# Nanobody mutations at an acylphosphatase interface

The target is an acylphosphatase from Verrucomicrobiota: MKKRIFFLKCLYEGDVQGVGFRYKAFQFAQTFPVKGFIKNMPDGRVQLEVEGESTDVLAFKKALDQAMTSHIQHTTVENTWRTASFASFDIAH

The starting nanobody, numbered sequentially along its chain, is: QVQLVESGGGLVQPGRSLRLSCAASGYTLSGVGVAWYRQAPGKQRELVASILLESLTYYADSVKGRFTISRDNGKNTVYLQMNSLKPEDTAVYYCNVPQKGYWGQGTQVTVSS

Co-folded model of the target and the binder:
Amino acid sequence: MKKRIFFLKCLYEGDVQGVGFRYKAFQFAQTFPVKGFIKNMPDGRVQLEVEGESTDVLAFKKALDQAMTSHIQHTTVENTWRTASFASFDIAH
Amino acid sequence: QVQLVESGGGLVQPGRSLRLSCAASGYTLSGVGVAWYRQAPGKQRELVASILLESLTYYADSVKGRFTISRDNGKNTVYLQMNSLKPEDTAVYYCNVPQKGYWGQGTQVTVSS
């Protein structure tokens, strides 16, 4: 029986590209049991998609947000529960 | 054969300190993300702290300012310094390599008068 896990999608706006945002997310993801990706968007935003147990996903997002707080002006957040679909956490291009 | 072995737990009074150690064999912890979790009876396991680099750490709100995670790569060991312990810190503490799913056996910490 496939277990449903927490999925979170974030779109970060602000001074978020070219400042190490994606690398910081990748580094934090190595210390949380989460999978997904982080990606620069052509419109200047950064897209995060991440899944795992809800407490782990939310702790990961909190860690990343705190580390990048001076660069983030606005974040659009969507969440749902779904079957896991990522094998790792990667920087997408 | 990867082993993570926690040690340093015990029974202490509130306000005291303990230092937990997580020693790895069969796997090099240098450059690797390591986390401490804890689990009290009847409760879900919760993330306490994690470290990748000295400047890239995470702490749960309930322990921030009281606990410090650190590593000694020369001893292939990660530490959790636990100061100002409270009864609610009572749990089995586990170290874990999140990206590999390696877990230690746990060490009991009991904070009680």
């Amino acid at each position: 029986m496939k277990k449903r896990i927490f999925f979170l999608k974030c779109l970060y706006e602000g001074d978020v590209q070219g400042v190490g945002f994606r690398y910081k997310a990748f580094q934090f993801a190595q210390t949380f049991p989460v999978k997904g990706f982080i990606k620069n968007m052509p419109d200047g935003r950064v897209q995060l998609e991440v899944e795992g147990e809800s407490t782990d996903v939310l702790a990961f997002k909190k860690a990343l947000d705190q580390a990048m707080t001076s660069h983030i002006q606005h974040t659009t957040v969507e969440n749902t529960w779904r079957t896991a679909s990522f094998a790792s956490f990667d920087i997408a291009h | 054969q990867v082993q993570l072995v926690e040690s340093g737990g015990g029974l202490v009074q509130p306000g005291r300190s303990l230092r937990l150690s997580c020693a790895a064999s069969g796997y090099t912890l240098s450059g690797v993300g390591v986390a401490w979790y804890r689990q009290a009876p009847g409760k879900q396991r919760e993330l306490v702290a994690s470290i990748l680099l000295e400047s890239l750490t995470y702490y749960a709100d309930s322990v921030k300012g009281r606990f410090t995670i650190s590593r000694d790569n020369g001893k292939n060991t990660v530490y959790l310094q636990m100061n100002s312990l409270k009864p609610e810190d009572t749990a089995v503490y586990y170290c874990n390599v999140p990206q590999k799913g390696y877990w230690g056996q746990g060490t009991q910490v009991t904070v009680s008068s």

All structures and binding effects described here are computed predictions, and experiments might show otherwise.

## CDR2 and CDR3 side chains facing the target

The first design carries Tyr58Asp in the binder's CDR2, where the tyrosine lies against target Phe32, Ala59 and Ala63. It ranks far worse than the parent sequence, which at this point is the starting nanobody. The variant cannot be placed reliably on the target. A short, charged carboxylate is probably a poor partner for this nonpolar patch, since burying it means giving up water with little in return.

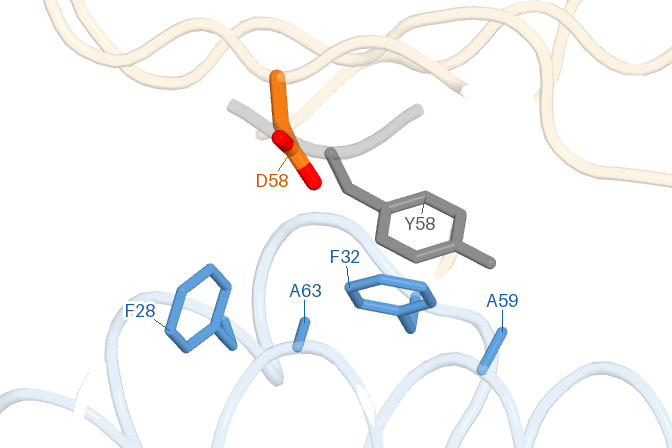
Tyr58Asp near target Phe28, Phe32, Ala59 and Ala63, with the old side chain in gray, the new one in orange and target residues in blue. Here and below, any dashes link polar atoms that lie close in one sampled model; the discussion ignores those that don't recur across predictions.

The next design combines Ser50Thr and Leu52Val in CDR2 with Gln99Glu in CDR3. In the parent, Ser50 hydrogen-bonds to target Thr31, Leu52 rests on target Gln27, and Gln99 touches target Gln30 while hydrogen-bonding to the backbone of Ala29 and Phe32. The combination comes out far behind in the prediction, with an uncertain binding mode. Glutamate cannot donate hydrogen bonds to backbone carbonyls as glutamine can, which may contribute, although the three mutations cannot be separated.

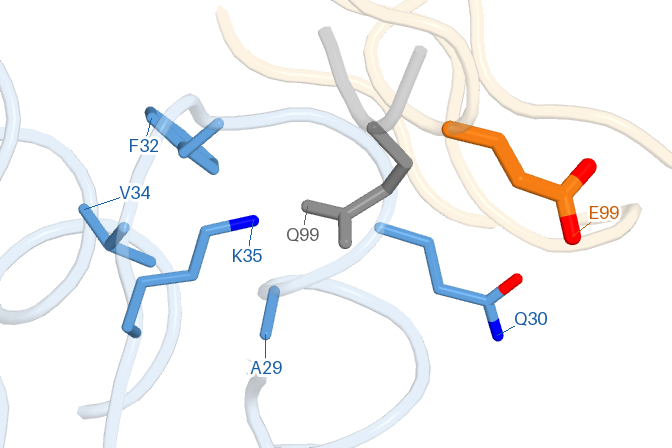
Gln99Glu, overlaid on the parent's pose, near target Ala29, Gln30, Phe32, Val34 and Lys35.

Tyr58Pro replaces the binder ring that covers target Phe32, Ala59 and Ala63. This mutation is predicted to destabilize the complex, and no dependable pose emerges. Proline is nonpolar, but it has little reach and lacks a backbone NH, so it may both uncover the patch and disturb the binder's strand.

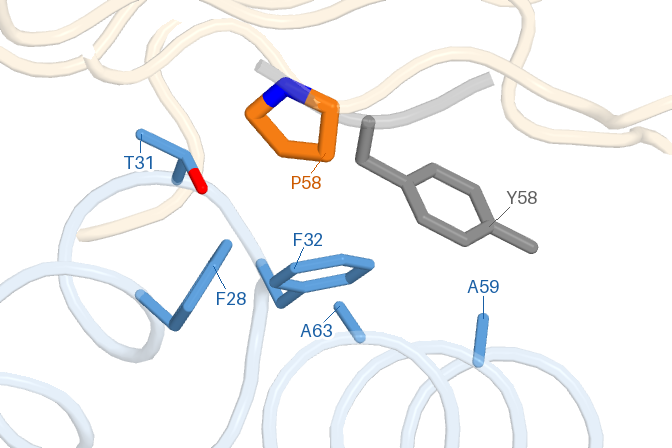
Tyr58Pro with target Phe28, Thr31, Phe32, Ala59 and Ala63.

Leu56Lys alters a CDR2 residue that sits against Gln27 and Phe28 on a target helix. The design ranks much worse, and its position on the target is unresolved. Lysine plausibly suffers from bringing a charge to an aromatic surface, with like-charged target Lys24 close by.

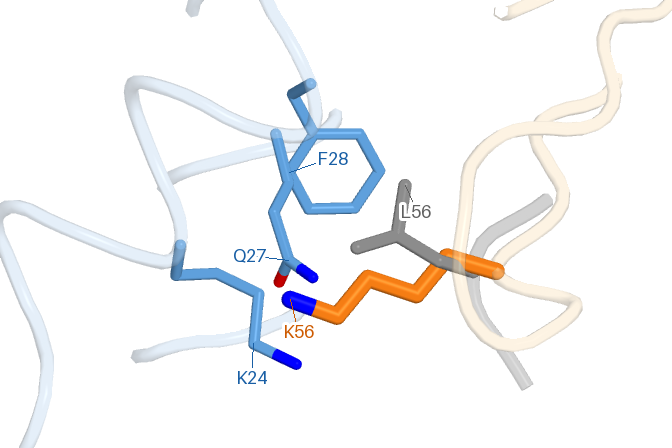
Leu56Lys, superimposed on the parent's pose, beside target Lys24, Gln27 and Phe28.

Gln99Tyr removes the CDR3 amide that meets target Gln30 and hydrogen-bonds to the backbone of target Ala29 and Phe32. A large destabilization of the complex is predicted, with no trustworthy arrangement of the two proteins. The slim, flexible glutamine seems suited to reaching the backbone at this helix end, in a way that a rigid phenol cannot copy.

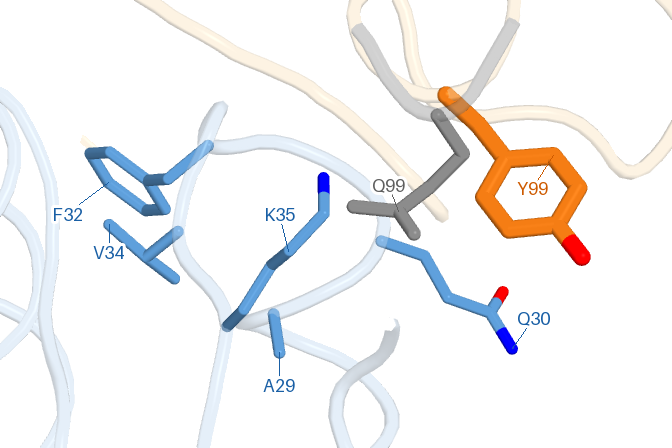
Gln99Tyr among target Ala29, Gln30, Phe32, Val34 and Lys35.

## The target surface from Gln27 to Pro33

Leu52Ile changes only the branching of the binder side chain that rests on target Gln27. It comes out behind the parent sequence, and the docking is uncertain. Isoleucine is about as hydrophobic as leucine, so shape is the likelier cause: a branch next to the backbone may fit less well against the helix.

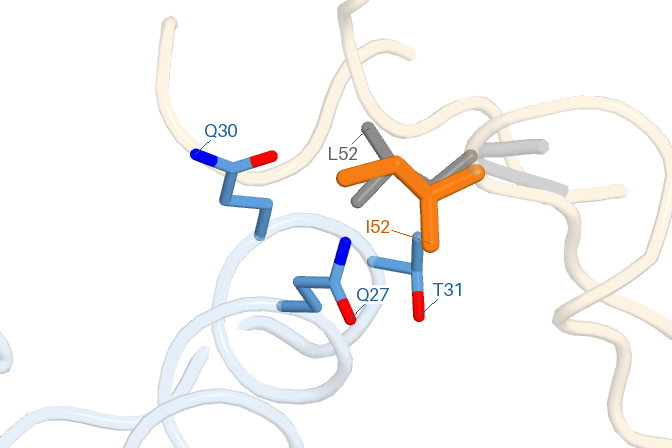
Leu52Ile next to target Gln27, Gln30 and Thr31.

Gly33Met in CDR1, Leu53His in CDR2 and Pro98Trp in CDR3 are introduced together. Binder Gly33 only grazes target Gln30 and Thr31, and Leu53 only grazes target Gln27, whereas Pro98 nestles against target Thr31, Phe32 and Pro33. This design ranks far worse and has no well-defined pose. Large side chains in place of glycine and proline could crowd the interface, though no single mutation can be blamed.

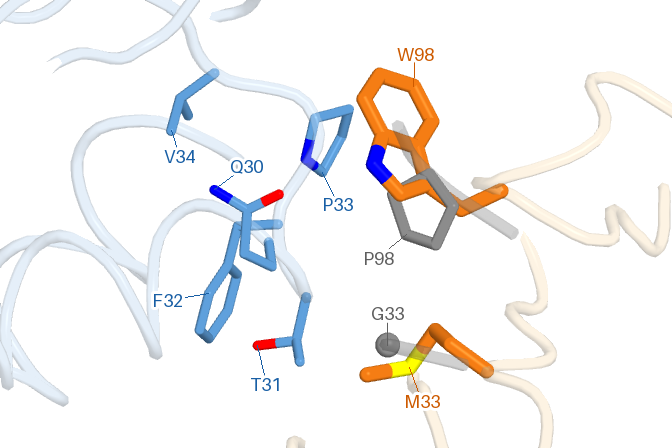
Pro98Trp and Gly33Met with target Gln30, Thr31, Phe32, Pro33 and Val34.

Pro98Ser puts a small polar residue where the binder's proline meets target Thr31, Phe32 and Pro33. The complex is predicted to be less stable, and its geometry is unclear. Serine offers less nonpolar surface than the proline ring and probably leaves CDR3 more flexible.

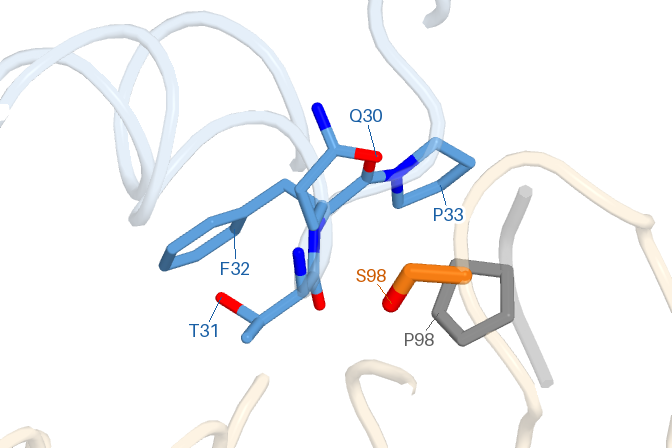
Pro98Ser facing target Gln30, Thr31, Phe32 and Pro33.

Ser50Phe exchanges the binder hydroxyl that hydrogen-bonds to target Thr31 for an aromatic ring. It falls behind in the prediction and yields no credible placement. Phenylalanine cannot keep that hydrogen bond and may be too bulky for the space.

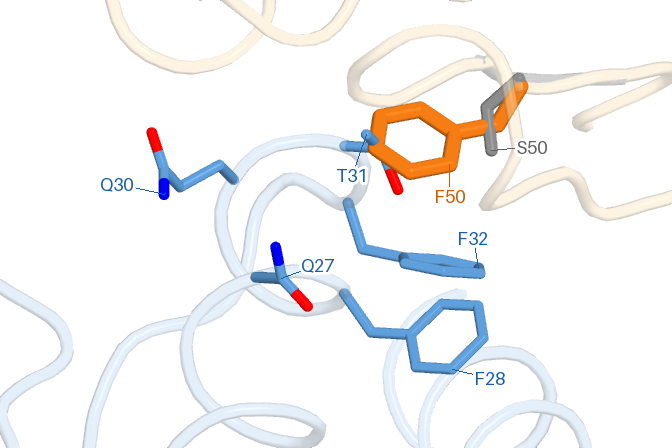
Ser50Phe, laid over the parent's pose, near target Gln27, Phe28, Gln30, Thr31 and Phe32.

Another design joins Gly33Ser, Leu52Gln and Leu56Trp. The original glycine lightly brushes target Gln30 and Thr31, both leucines touch target Gln27, and Leu56 also reaches target Phe28. The result ranks much worse than the parent sequence, with the binding mode left in doubt. Added polarity at binder position 52, or added bulk at 33 or 56, could each be responsible.

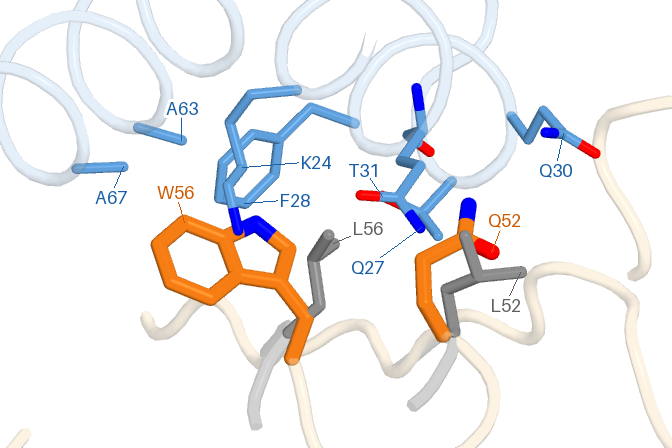
Leu52Gln and Leu56Trp, overlaid on the parent's pose, with target Lys24, Gln27, Phe28, Gln30, Thr31, Ala63 and Ala67.

## Binder residues around target Thr31 and Phe32

Pro98Ala substitutes a methyl group for the CDR3 ring lying against target Thr31, Phe32 and Pro33. The design ranks worse, and the model does not settle on a pose. Because alanine and serine both fall short, the penalty probably reflects the loss of proline's shape or backbone restraint more than any gain in polarity.

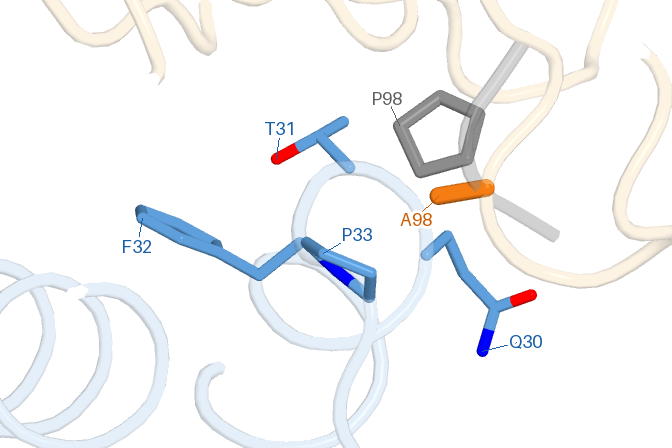
Pro98Ala facing target Gln30, Thr31, Phe32 and Pro33.

Ser50Asn places an amide where the binder's serine hydrogen-bonds to target Thr31. This mutation is predicted to stabilize the complex and becomes part of the parent sequence. Asn50 retains hydrogen bonding to Thr31, extends it to that residue's backbone, and lies against both Thr31 and Phe32. The amide appears to supply useful reach and polar groups without the bulk of phenylalanine.

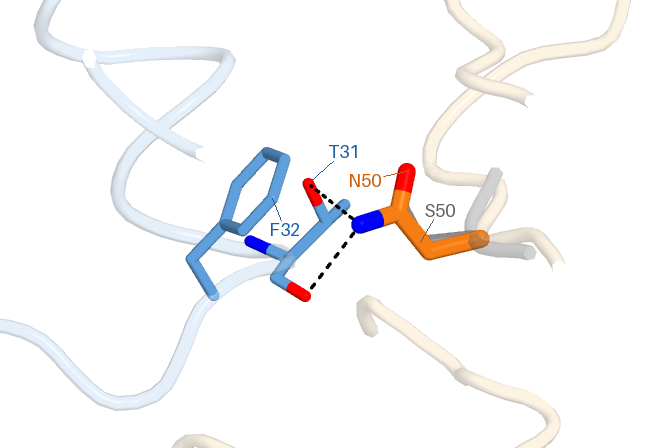
Ser50Asn with target Thr31 and Phe32.

Tyr58Val shortens a binder side chain that, in the new parent, contacts target Phe32 and Ala63. The design ranks about the same, and the parent keeps its tyrosine. Val58 still touches Phe32 and Ala63 and also meets target Phe28, while binder Asn50 loses its contact with Phe32. These changes may offset one another. Taken with the aspartate and proline results, this suggests that the site needs nonpolar surface on an ordinary backbone, but not necessarily an aromatic ring.

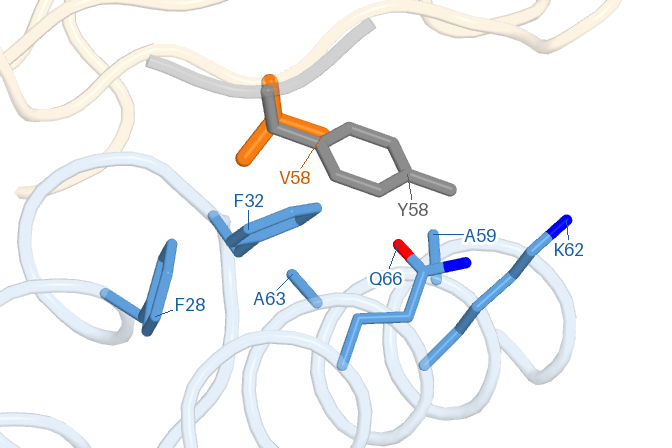
Tyr58Val among target Phe28, Phe32, Ala59, Lys62, Ala63 and Gln66.

## CDR2 along the target helix and neighboring positions

Leu53His is now made alone, at a CDR2 position where leucine makes only glancing contact with target Gln27. It comes out ahead in the prediction and is carried forward alongside Asn50. His53 forms a hydrogen bond to Gln27, which probably makes better use of that polar side chain than leucine does. The earlier loss with Gly33Met and Pro98Trp is therefore unlikely to stem from the histidine itself, although the parent differed then.

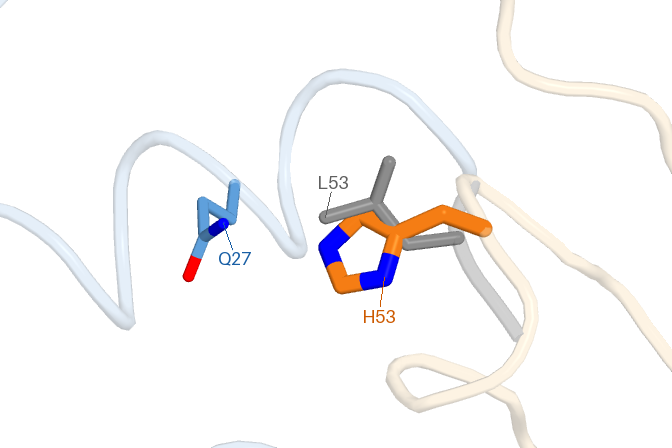
Leu53His beside target Gln27.

Leu56Asp, Tyr58Phe and Pro98Thr change three binder packing residues at once. Leu56 contacts target Gln27 and Phe28, Tyr58 covers target Phe32, Ala59 and Ala63, and Pro98 meets target Thr31, Phe32 and Pro33. The set is predicted to destabilize the complex greatly, and no reliable pose is found. A charge next to Phe28 and the removal of proline both echo earlier losses, while the effect of Tyr58Phe alone remains unknown.

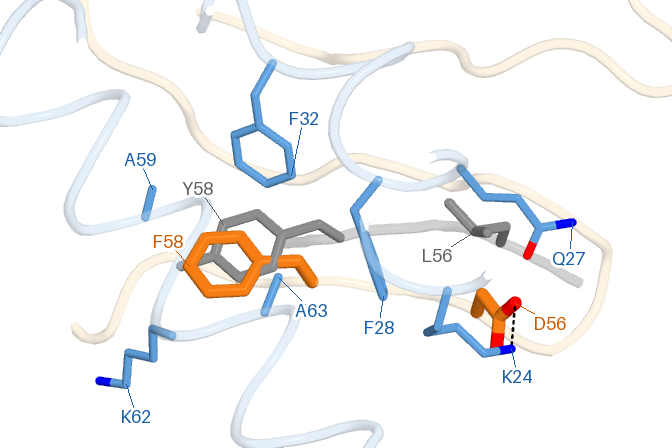
Tyr58Phe and Leu56Asp with target Lys24, Gln27, Phe28, Phe32, Ala59, Lys62 and Ala63.

Gly33Leu, Ile51Val and Pro98His form the next design. Binder Gly33 skims target Gln30 and Thr31, Ile51 in CDR2 skims Thr31, and Pro98 sits against target Thr31, Phe32 and Pro33. The design comes out far behind, and its orientation on the target is uncertain. Losing the proline may again matter, and leucine may not fit in place of glycine, but neither effect is isolated.

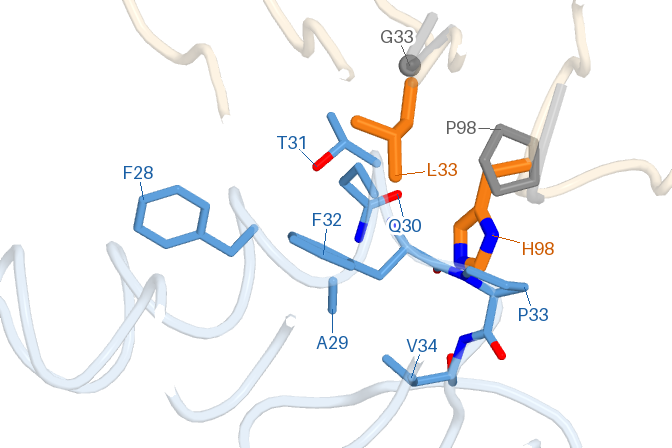
Pro98His and Gly33Leu, superimposed on the parent's pose, near target Phe28, Ala29, Gln30, Thr31, Phe32, Pro33 and Val34.

Thr57Ile makes a CDR2 residue more hydrophobic where it has only marginal contact with target Phe28. It ranks worse than the parent sequence. Ile57 makes no consistent contact with the target, and so small a change in contacts does not explain the loss.

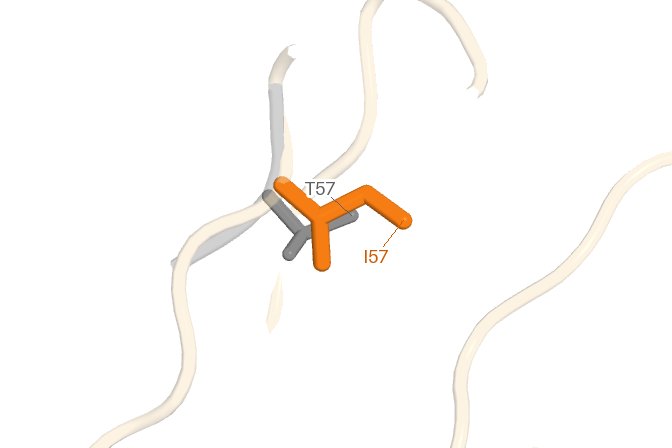
Thr57Ile, with no target residue near enough to be drawn.

Thr57Ile is then combined with His53Asn and Leu56Phe. In the parent, Thr57 grazes target Phe28, His53 hydrogen-bonds to target Gln27, and Leu56 lies against both. This design ranks better, and all three mutations are kept. Phe56 spreads across target Tyr23, Lys24, Gln27 and Phe28, and binder Gln99 recovers the hydrogen bond to the target Phe32 backbone seen at the start. Asn53 gives up the hydrogen bond and only brushes Gln27, while Ile57 only brushes Phe28. The wider coverage by the phenyl ring is a plausible source of the gain, especially as Thr57Ile alone is unfavorable, but Leu56Phe is never tested by itself.

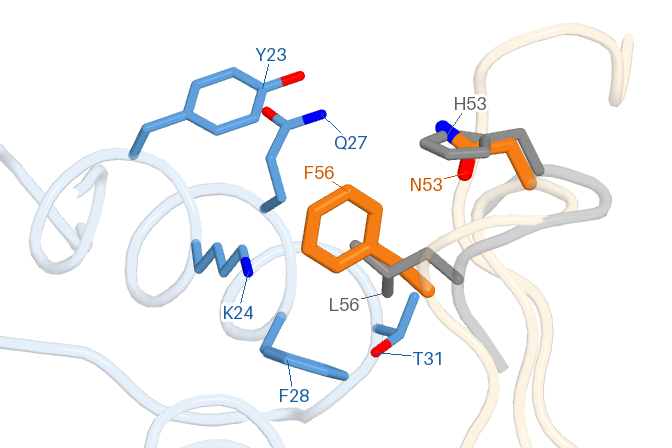
Leu56Phe and His53Asn with target Tyr23, Lys24, Gln27, Phe28 and Thr31.

## The whole interface

The best design carries Ser50Asn, Leu53Asn, Leu56Phe and Thr57Ile relative to the starting nanobody: QVQLVESGGGLVQPGRSLRLSCAASGYTLSGVGVAWYRQAPGKQRELVANILNESFIYYADSVKGRFTISRDNGKNTVYLQMNSLKPEDTAVYYCNVPQKGYWGQGTQVTVSS

It ranks far better than the start, and its interface is predicted with confidence. All four mutations lie in CDR2. The framework contacts persist: binder Tyr37 hydrogen-bonds to target Asp56, binder Leu47 rests on target Phe32, and binder Asp61 forms a salt bridge with target Lys62.

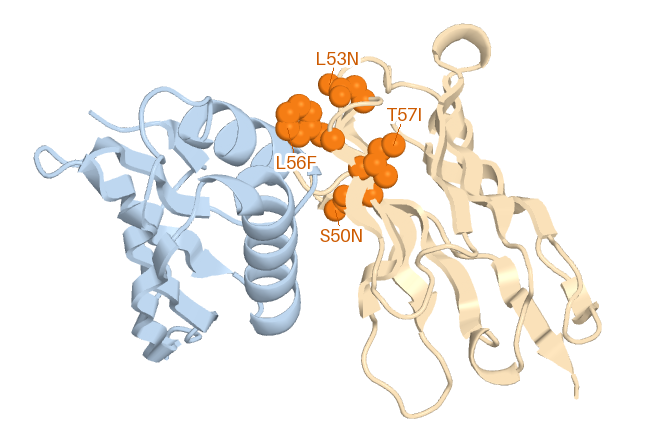
The final complex, with the target in pale blue, the binder in pale orange and side chains that differ from the start as orange spheres.

## What this target asks of a binder

The predictions favor a binder that surrounds target Thr31 and Phe32 with closely fitting side chains. At binder position 50 they prefer asparagine, which hydrogen-bonds to Thr31 and touches Phe32. In CDR3 they favor keeping Pro98 against target Thr31, Phe32 and Pro33, and Gln99 as a partner for the backbone of target Ala29 and Phe32. The framework contacts are present at both start and finish, but their importance is untested.

Along the target helix, the predictions favor uncharged, nonpolar cover: leucine at binder position 52, which finally contacts target Gln27, Gln30 and Thr31, and probably phenylalanine at 56, spanning target Tyr23, Lys24, Gln27 and Phe28. Binder position 58 can take tyrosine or valine over target Phe32 and Ala63. At 53, histidine improves on leucine, apparently by bonding to target Gln27, though the best design does without that bond.

The predictions argue against a charge at binder position 56, aspartate or proline at 58, a bulky ring at 50 or 99, isoleucine at 52 and replacement of Pro98. Ile57 is unfavorable as a lone change despite its presence in the best design. Every design that enlarges binder Gly33 ranks far worse, although always in company with other mutations, so keeping that glycine is the cautious choice.